# Mutations in a nanobody against an Acidiphilium endonuclease

The starting design was a 113-residue nanobody (VHH) modelled against an endonuclease from an unclassified Acidiphilium, possibly a single domain of that protein. Every structure and every effect on binding described here was computed by a predictive model, not measured.

Target sequence: MLAQRLRTAAGELDLVVADRTTLVFVEVKARNALRSAIESVAPRQRRRLVAAAAIVLAGQPDWGRAETRFDVVLLVGDDVHAIRDAFRADDP

Starting nanobody: QVQLVESGGGLVQPGRSLRLSCAASGYDLDISNMAWYRQAPGKQRELVASIRVFGDTRYADSVKGRFTISRDNGKNTVYLQMNSLKPEDTAVYYCNVKYGGYWGQGTQVTVSS

Backbone model:
Amino acid sequence: MLAQRLRTAAGELDLVVADRTTLVFVEVKARNALRSAIESVAPRQRRRLVAAAAIVLAGQPDWGRAETRFDVVLLVGDDVHAIRDAFRADDP
Amino acid sequence: QVQLVESGGGLVQPGRSLRLSCAASGYDLDISNMAWYRQAPGKQRELVASIRVFGDTRYADSVKGRFTISRDNGKNTVYLQMNSLKPEDTAVYYCNVKYGGYWGQGTQVTVSS
């Protein structure tokens, strides 16, 4: 794990992790219902997360990897739903 | 137990259309990245189309403009609309939950005169 609750000028990143090939920004949403959880990751929020990630990479060159992705983890009651590669910086 | 069941394949003439369906049970498609792959005899399985959880779609160059991936979360089903079919589209078509390792058994599509 590289960071958690990392503040940037574009907002806060919940979790930043990496392996040898991939840098992963993880957004965690906790809600009472699955639909509420997934809907809380709105287009504006996704754009904010992309902007925040760009700021982090500019300031932390050692964190760069061949790939970068955004994962979403939904916490709904006792259930954990991990969505790997939920969106990318170049999504519309 | 997660199951993906493809349907809608068949034998069709070039230029015709087919719609493939992938019905899921034991797994919720509205929180999933989904894909269609195909495999022709003697070739590696190749990505045809994908749809991410937030709706972004991607297509292989060979099918762009002809194929459309979509889903109906109310029916827990993913679709592949295949228009202007060509003989080179002949393959077994599989649906897949990206990064979840779940695959269907496939449906044969044959495009021949």

Residues are numbered sequentially along each chain, with no antibody numbering scheme. The nanobody sat across a target helix bearing Leu34 and Ile38, a strand from His81 to Ile83, and the following loop. In CDR1, Ile31 lay against target Leu34 and His81, while Asn33 hydrogen-bonded to the backbone of target Arg84 and Asp85. In CDR2, Val53 and Phe54 met a largely nonpolar patch, and Arg52, Asp56 and Arg58 faced the charged part of the loop. Tyr99 of CDR3 rested on target Arg84.

All mutations were in the nanobody. Each step was built on and compared with the parent sequence, meaning the best design up to that point.

## Step 1: p.Phe54Trp

With p.Phe54Trp, the design ranked worse. CDR2's Phe54 had nestled among target Ile38, Val41, Arg46, Ala86 and Phe87, whereas the variant could not be placed reliably. The larger indole may have been too bulky for this site.

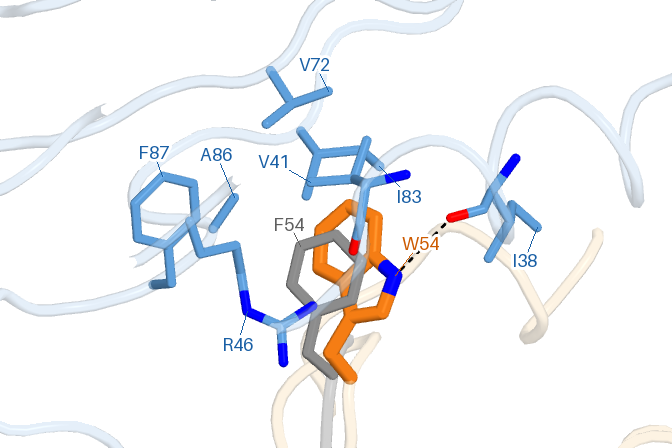
The p.Phe54Trp site near target Ile38, Val41, Arg46 and Phe87, with the old side chain gray, the new one orange and target residues blue. In every panel, a dashed line is a polar contact in that particular model; a bond that most other predictions lack is treated as absent in the text.

## Step 2: p.Asn33Asp and p.Arg58Gly

Together, p.Asn33Asp and p.Arg58Gly were far less likely to bind, by the model, and gave no dependable pose. Aspartate lacks the hydrogen-bond donor that Asn33 could offer the target backbone, and glycine cannot replace Arg58's salt bridges to target Asp90 and Asp91. Either change could have been responsible.

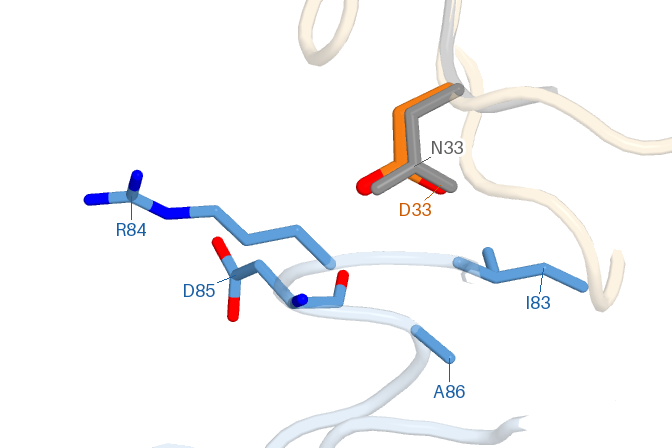
The p.Asn33Asp mutation overlaid on the parent's pose, beside target Ile83 to Ala86.

## Step 3: p.Asp28Gly and p.Arg52Phe

The pair p.Asp28Gly and p.Arg52Phe ranked worse, with an uncertain pose. Asp28 in CDR1 had only grazed target Leu34, but Arg52 had formed salt bridges with target Asp85 and Asp91. Losing that positive charge was the likelier cause, although it was not tested alone.

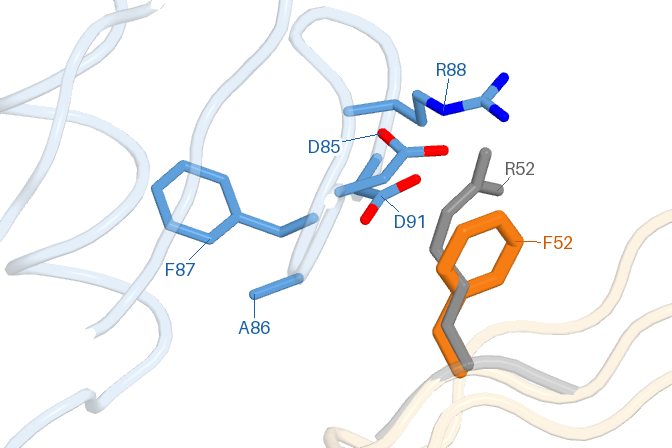
The p.Arg52Phe site with target Asp85, Arg88 and Asp91.

## Step 4: p.Val53Asp

On its own, p.Val53Asp ranked far worse. Val53 had been tucked against target Ile38, Ile83 and Ala86, and the model found no convincing placement for the variant. A carboxylate there would probably shed water without gaining a polar partner.

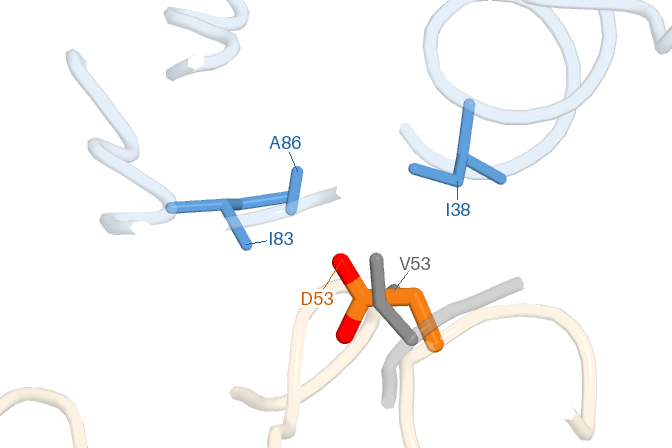
The p.Val53Asp mutation overlaid on the parent's pose, among target Ile38, Ile83 and Ala86.

## Step 5: p.Asn33Leu, p.Phe54Gly and p.Tyr99Leu

Combining p.Asn33Leu, p.Phe54Gly and p.Tyr99Leu made predicted binding far less likely and left the pose unresolved. Asn33's hydrogen-bonding amide, Phe54's ring and the Tyr99 ring on target Arg84 all went at once, so their costs could not be separated.

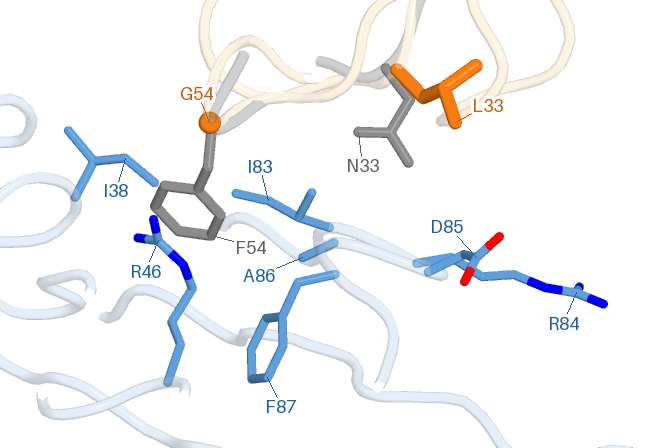
The p.Phe54Gly and p.Asn33Leu mutations overlaid on the parent's pose, near target Ile38, Arg46 and Ile83 to Phe87.

## Step 6: p.Asp30Tyr and p.Arg52Lys

The design carrying p.Asp30Tyr and p.Arg52Lys ranked far better and became the parent sequence. Asp30 in CDR1 had made no lasting contact, whereas Tyr30 lay against target Leu34, Arg35 and Ile38 and hydrogen-bonded to the Arg35 backbone. Lys52 kept both salt bridges, with less packing than arginine. Ile31 also reached target Ile38, while Arg58 lost its bridge to target Asp90. Covering the helix with an aromatic ring plausibly helped, but the two mutations shared the result.

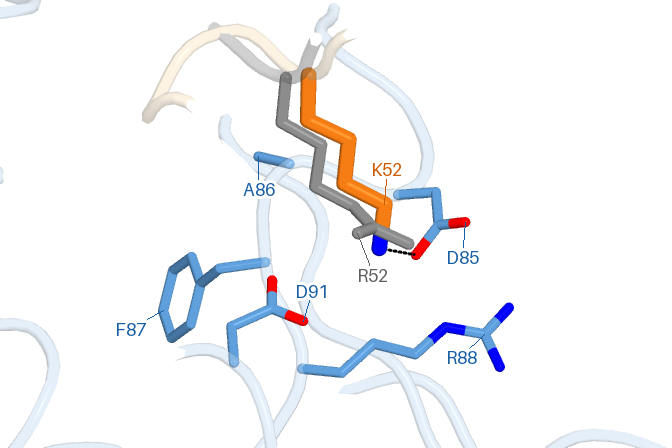
The p.Arg52Lys site with target Asp85, Arg88 and Asp91.

## Step 7: p.Phe54Tyr

Adding a hydroxyl through p.Phe54Tyr ranked worse. Tyr54 kept all of phenylalanine's partners and gained a hydrogen bond to the backbone of target Ile38, so the contacts did not explain the decline. Burying a polar group may have cost more than the bond returned.

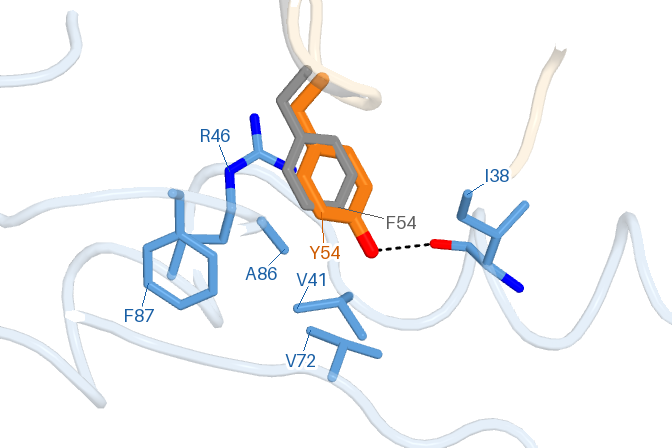
The p.Phe54Tyr site with target Ile38, Val41, Arg46 and Phe87.

## Step 8: p.Tyr30Trp and p.Asn33Trp

With p.Tyr30Trp and p.Asn33Trp, the model judged binding far less likely and settled on no trustworthy pose. Both original residues had hydrogen-bonded to target backbone, and two bulky indoles may have prevented such a close approach.

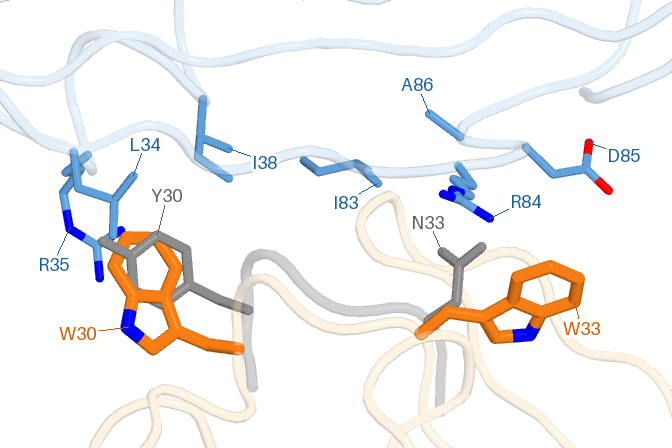
The p.Tyr30Trp and p.Asn33Trp sites with target Leu34, Arg35, Ile38, Arg84 and Asp85.

## Step 9: p.Asp56Gly

The single mutation p.Asp56Gly ranked better and was carried forward. Asp56 in CDR2 had pressed against target Asp91, placing two negative charges together, while Gly56 only brushed Asp91 and Pro92. Relief of that repulsion probably explained the gain, which came even though Tyr30 lost its hydrogen bond and Ile31 its contact with target His81.

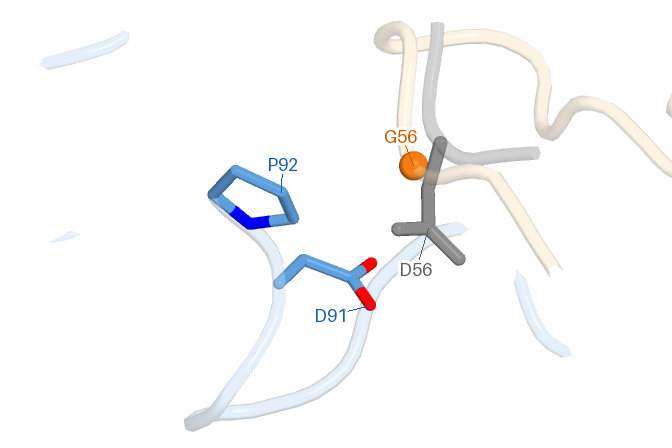
The p.Asp56Gly site beside target Asp91 and Pro92.

## Step 10: p.Phe54Met and p.Tyr99His

Pairing p.Phe54Met with p.Tyr99His ranked far worse. Met54 kept four of phenylalanine's partners but missed target Ile38, and His99 still lay on target Arg84. Val53 lost target Ala86, while Lys52 picked up Phe87. A flexible chain may have filled the nonpolar site less well than a ring, though His99 could also have contributed.

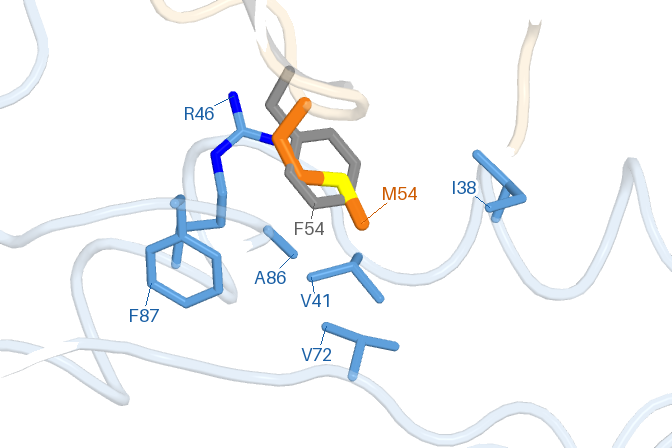
The p.Phe54Met site with target Ile38, Val41, Arg46 and Phe87.

## Step 11: p.Tyr30Arg and p.Gly56Thr

The ranking was far worse with p.Tyr30Arg and p.Gly56Thr. Arg30 merely skimmed the helix that tyrosine had covered, and Phe54 lost target Ile38. Thr56 gained a hydrogen bond to target Asp91 and Ile31 regained His81, but these apparently did not make up for the looser hold on the helix.

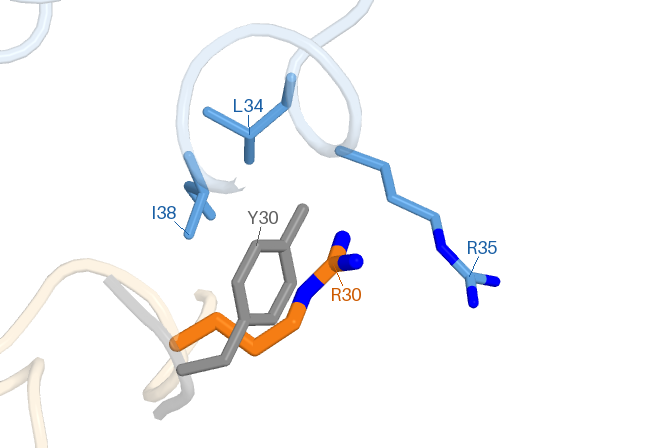
The p.Tyr30Arg site with target Leu34, Arg35 and Ile38.

## Step 12: p.Tyr30Lys, p.Phe54Tyr and p.Tyr99His

A variant with p.Tyr30Lys, p.Phe54Tyr and p.Tyr99His was less likely to bind, by the model. Lys30 touched target Leu34 and Ile38 but not Arg35. Tyr54 again bonded to the Ile38 backbone, this time losing target Phe87, and Val53 lost Ala86. His99 stayed on target Arg84. Since Tyr54 alone had already ranked worse, this said little about the other two.

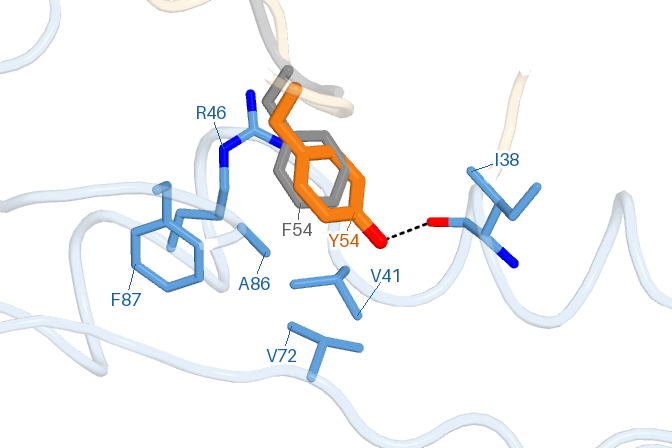
The p.Phe54Tyr site with target Ile38, Val41, Ala86 and Phe87.

## Step 13: p.Asp28Asn, p.Tyr30Leu and p.Gly56Leu

Introducing p.Asp28Asn, p.Tyr30Leu and p.Gly56Leu ranked far worse, and no reliable complex emerged. Asp28 had contributed little contact. Leucine may have covered the helix poorly at position 30, or been too large and nonpolar at position 56 beside target Asp91.

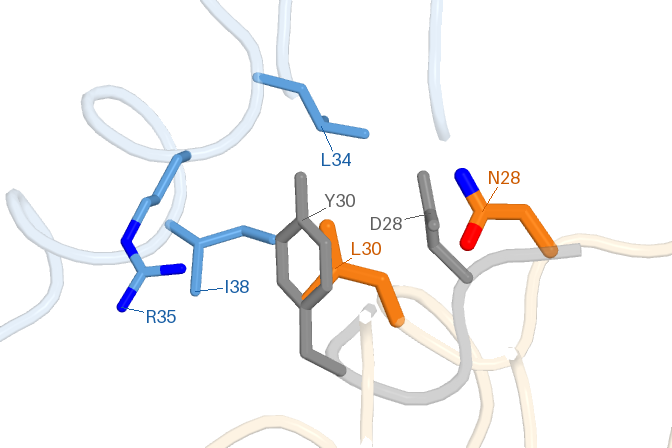
The p.Tyr30Leu and p.Asp28Asn sites near target Leu34, Arg35 and Ile38.

## Step 14: p.Tyr30Pro and p.Tyr99Arg

Predicted binding became far less likely with p.Tyr30Pro and p.Tyr99Arg. Pro30 retained only a faint contact with target Ile38. Arg99 left target Arg84, perhaps repelled by its charge, and just reached Ala82. The neighbours shifted too: Ile31 gained target His81 and Ile83, Phe54 traded Phe87 for Val72, and Val53 lost Ala86.

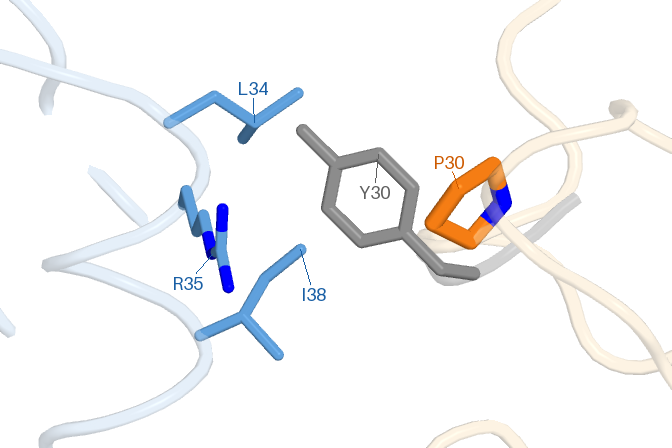
The p.Tyr30Pro site with target Leu34, Arg35 and Ile38.

## Step 15: p.Ile31Val, p.Ser32Asp and p.Gly100Arg

The combination of p.Ile31Val, p.Ser32Asp and p.Gly100Arg ranked better and became the parent sequence. Where Ile31 had met only target Leu34, Val31 also reached Ile38 and His81, making a backbone hydrogen bond to the latter. Positions 32 and 100 had lacked stable contacts. Now Asp32 grazed His81, and Arg100 in CDR3 hydrogen-bonded to His81 and the Ala82 backbone. Tyr30 lost target Leu34. Closer engagement of the strand probably helped, though no single mutation could be credited.

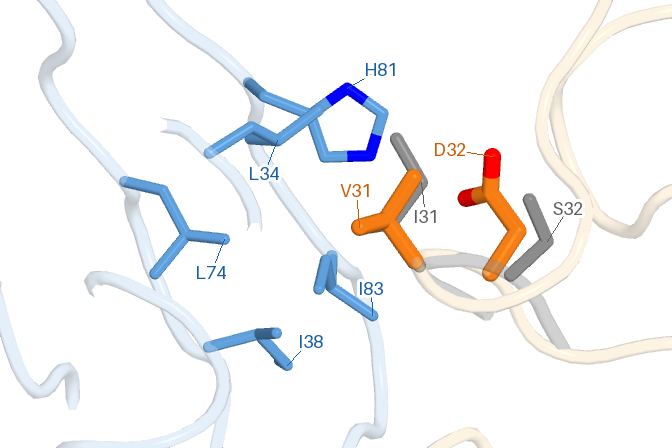
The p.Ile31Val and p.Ser32Asp sites with target Leu34, Ile38, His81 and Ile83.

## Step 16: p.Arg100Tyr

By itself, p.Arg100Tyr ranked far worse. Tyr100 kept the hydrogen bond to the target Ala82 backbone but lost the one to His81. This suggested that arginine's flexible reach and multiple donors suited the strand better than a rigid phenol.

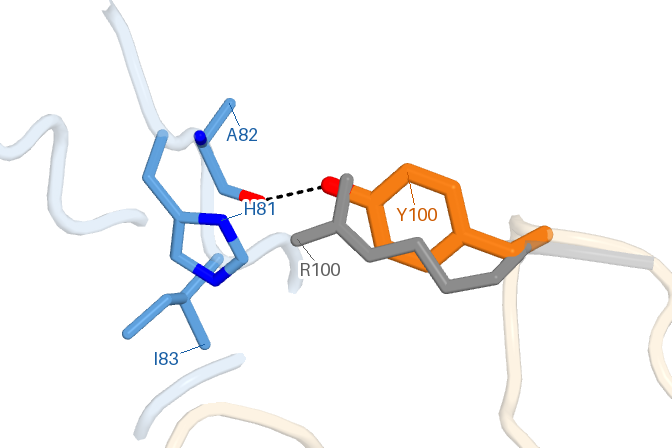
The p.Arg100Tyr site with target His81, Ala82 and Ile83.

## Step 17: p.Gly56Ser

With p.Gly56Ser, the ranking was essentially unchanged, and glycine was kept. Ser56 touched and hydrogen-bonded to target Asp91, while Lys52 exchanged packing on target Asp85 for a salt bridge. A small neutral residue seemed acceptable here, but the added bonds brought no evident benefit.

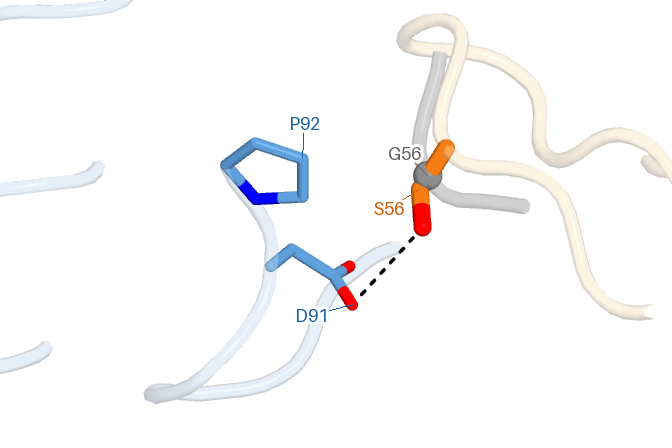
The p.Gly56Ser site beside target Asp91 and Pro92.

## Step 18: p.Lys52Arg and p.Tyr99Ala

Together, p.Lys52Arg and p.Tyr99Ala ranked about level with the parent sequence, which was retained. Arg52 bridged both target Asp85 and Asp91, where lysine had bridged only Asp91, and added packing on Arg88. Ala99 gave up the contact with target Arg84. Either both mutations mattered little or their effects cancelled.

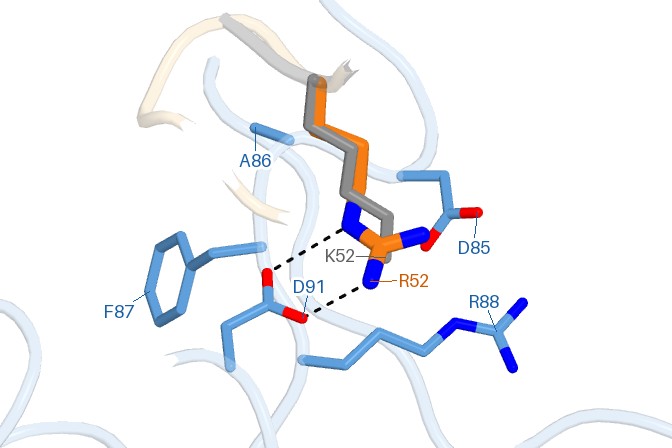
The p.Lys52Arg site with target Asp85, Arg88 and Asp91.

## The final design

The best design came from step 15 and carried p.Asp30Tyr, p.Ile31Val, p.Ser32Asp, p.Arg52Lys, p.Asp56Gly and p.Gly100Arg. It ranked far better than the start, and its interface was predicted with confidence.

Final nanobody: QVQLVESGGGLVQPGRSLRLSCAASGYDLYVDNMAWYRQAPGKQRELVASIKVFGGTRYADSVKGRFTISRDNGKNTVYLQMNSLKPEDTAVYYCNVKYRGYWGQGTQVTVSS

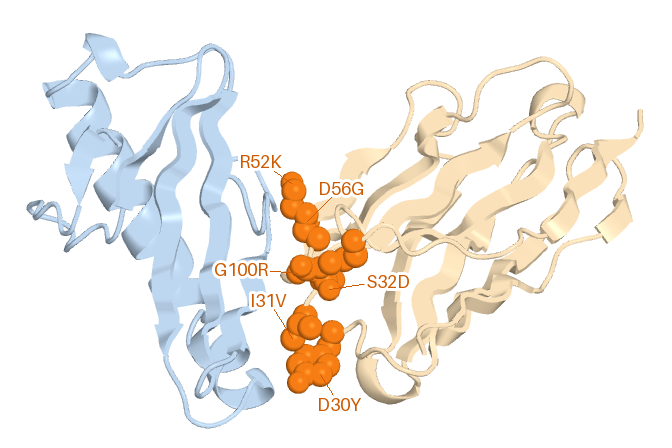
The whole final complex, with the target pale blue, the nanobody pale orange and side chains that differ from the start as orange spheres.

## What the predictions favored

The predictions favored nonpolar packing around target Ile38, supplied by nanobody Tyr30, Val31, Val53 and Phe54. Phenylalanine outranked both tryptophan and tyrosine at position 54, and aspartate at 53 was strongly disfavored. Every variant replacing Tyr30 ranked worse, though each carried other mutations.

Along the target's strand and loop, the model favored hydrogen bonding: Arg100 to target His81 and Ala82, and Asn33 to the backbone of Arg84 and Asp85, although Asn33 was never changed alone. Near target Asp85 and Asp91, it favored lysine or arginine at position 52 and a small, uncharged residue at 56. Tyr99 appeared more negotiable.

The changes to avoid, by these predictions, were a charge in the nonpolar patch, extra bulk or a hydroxyl at position 54, an acid facing target Asp91, and tyrosine in place of Arg100.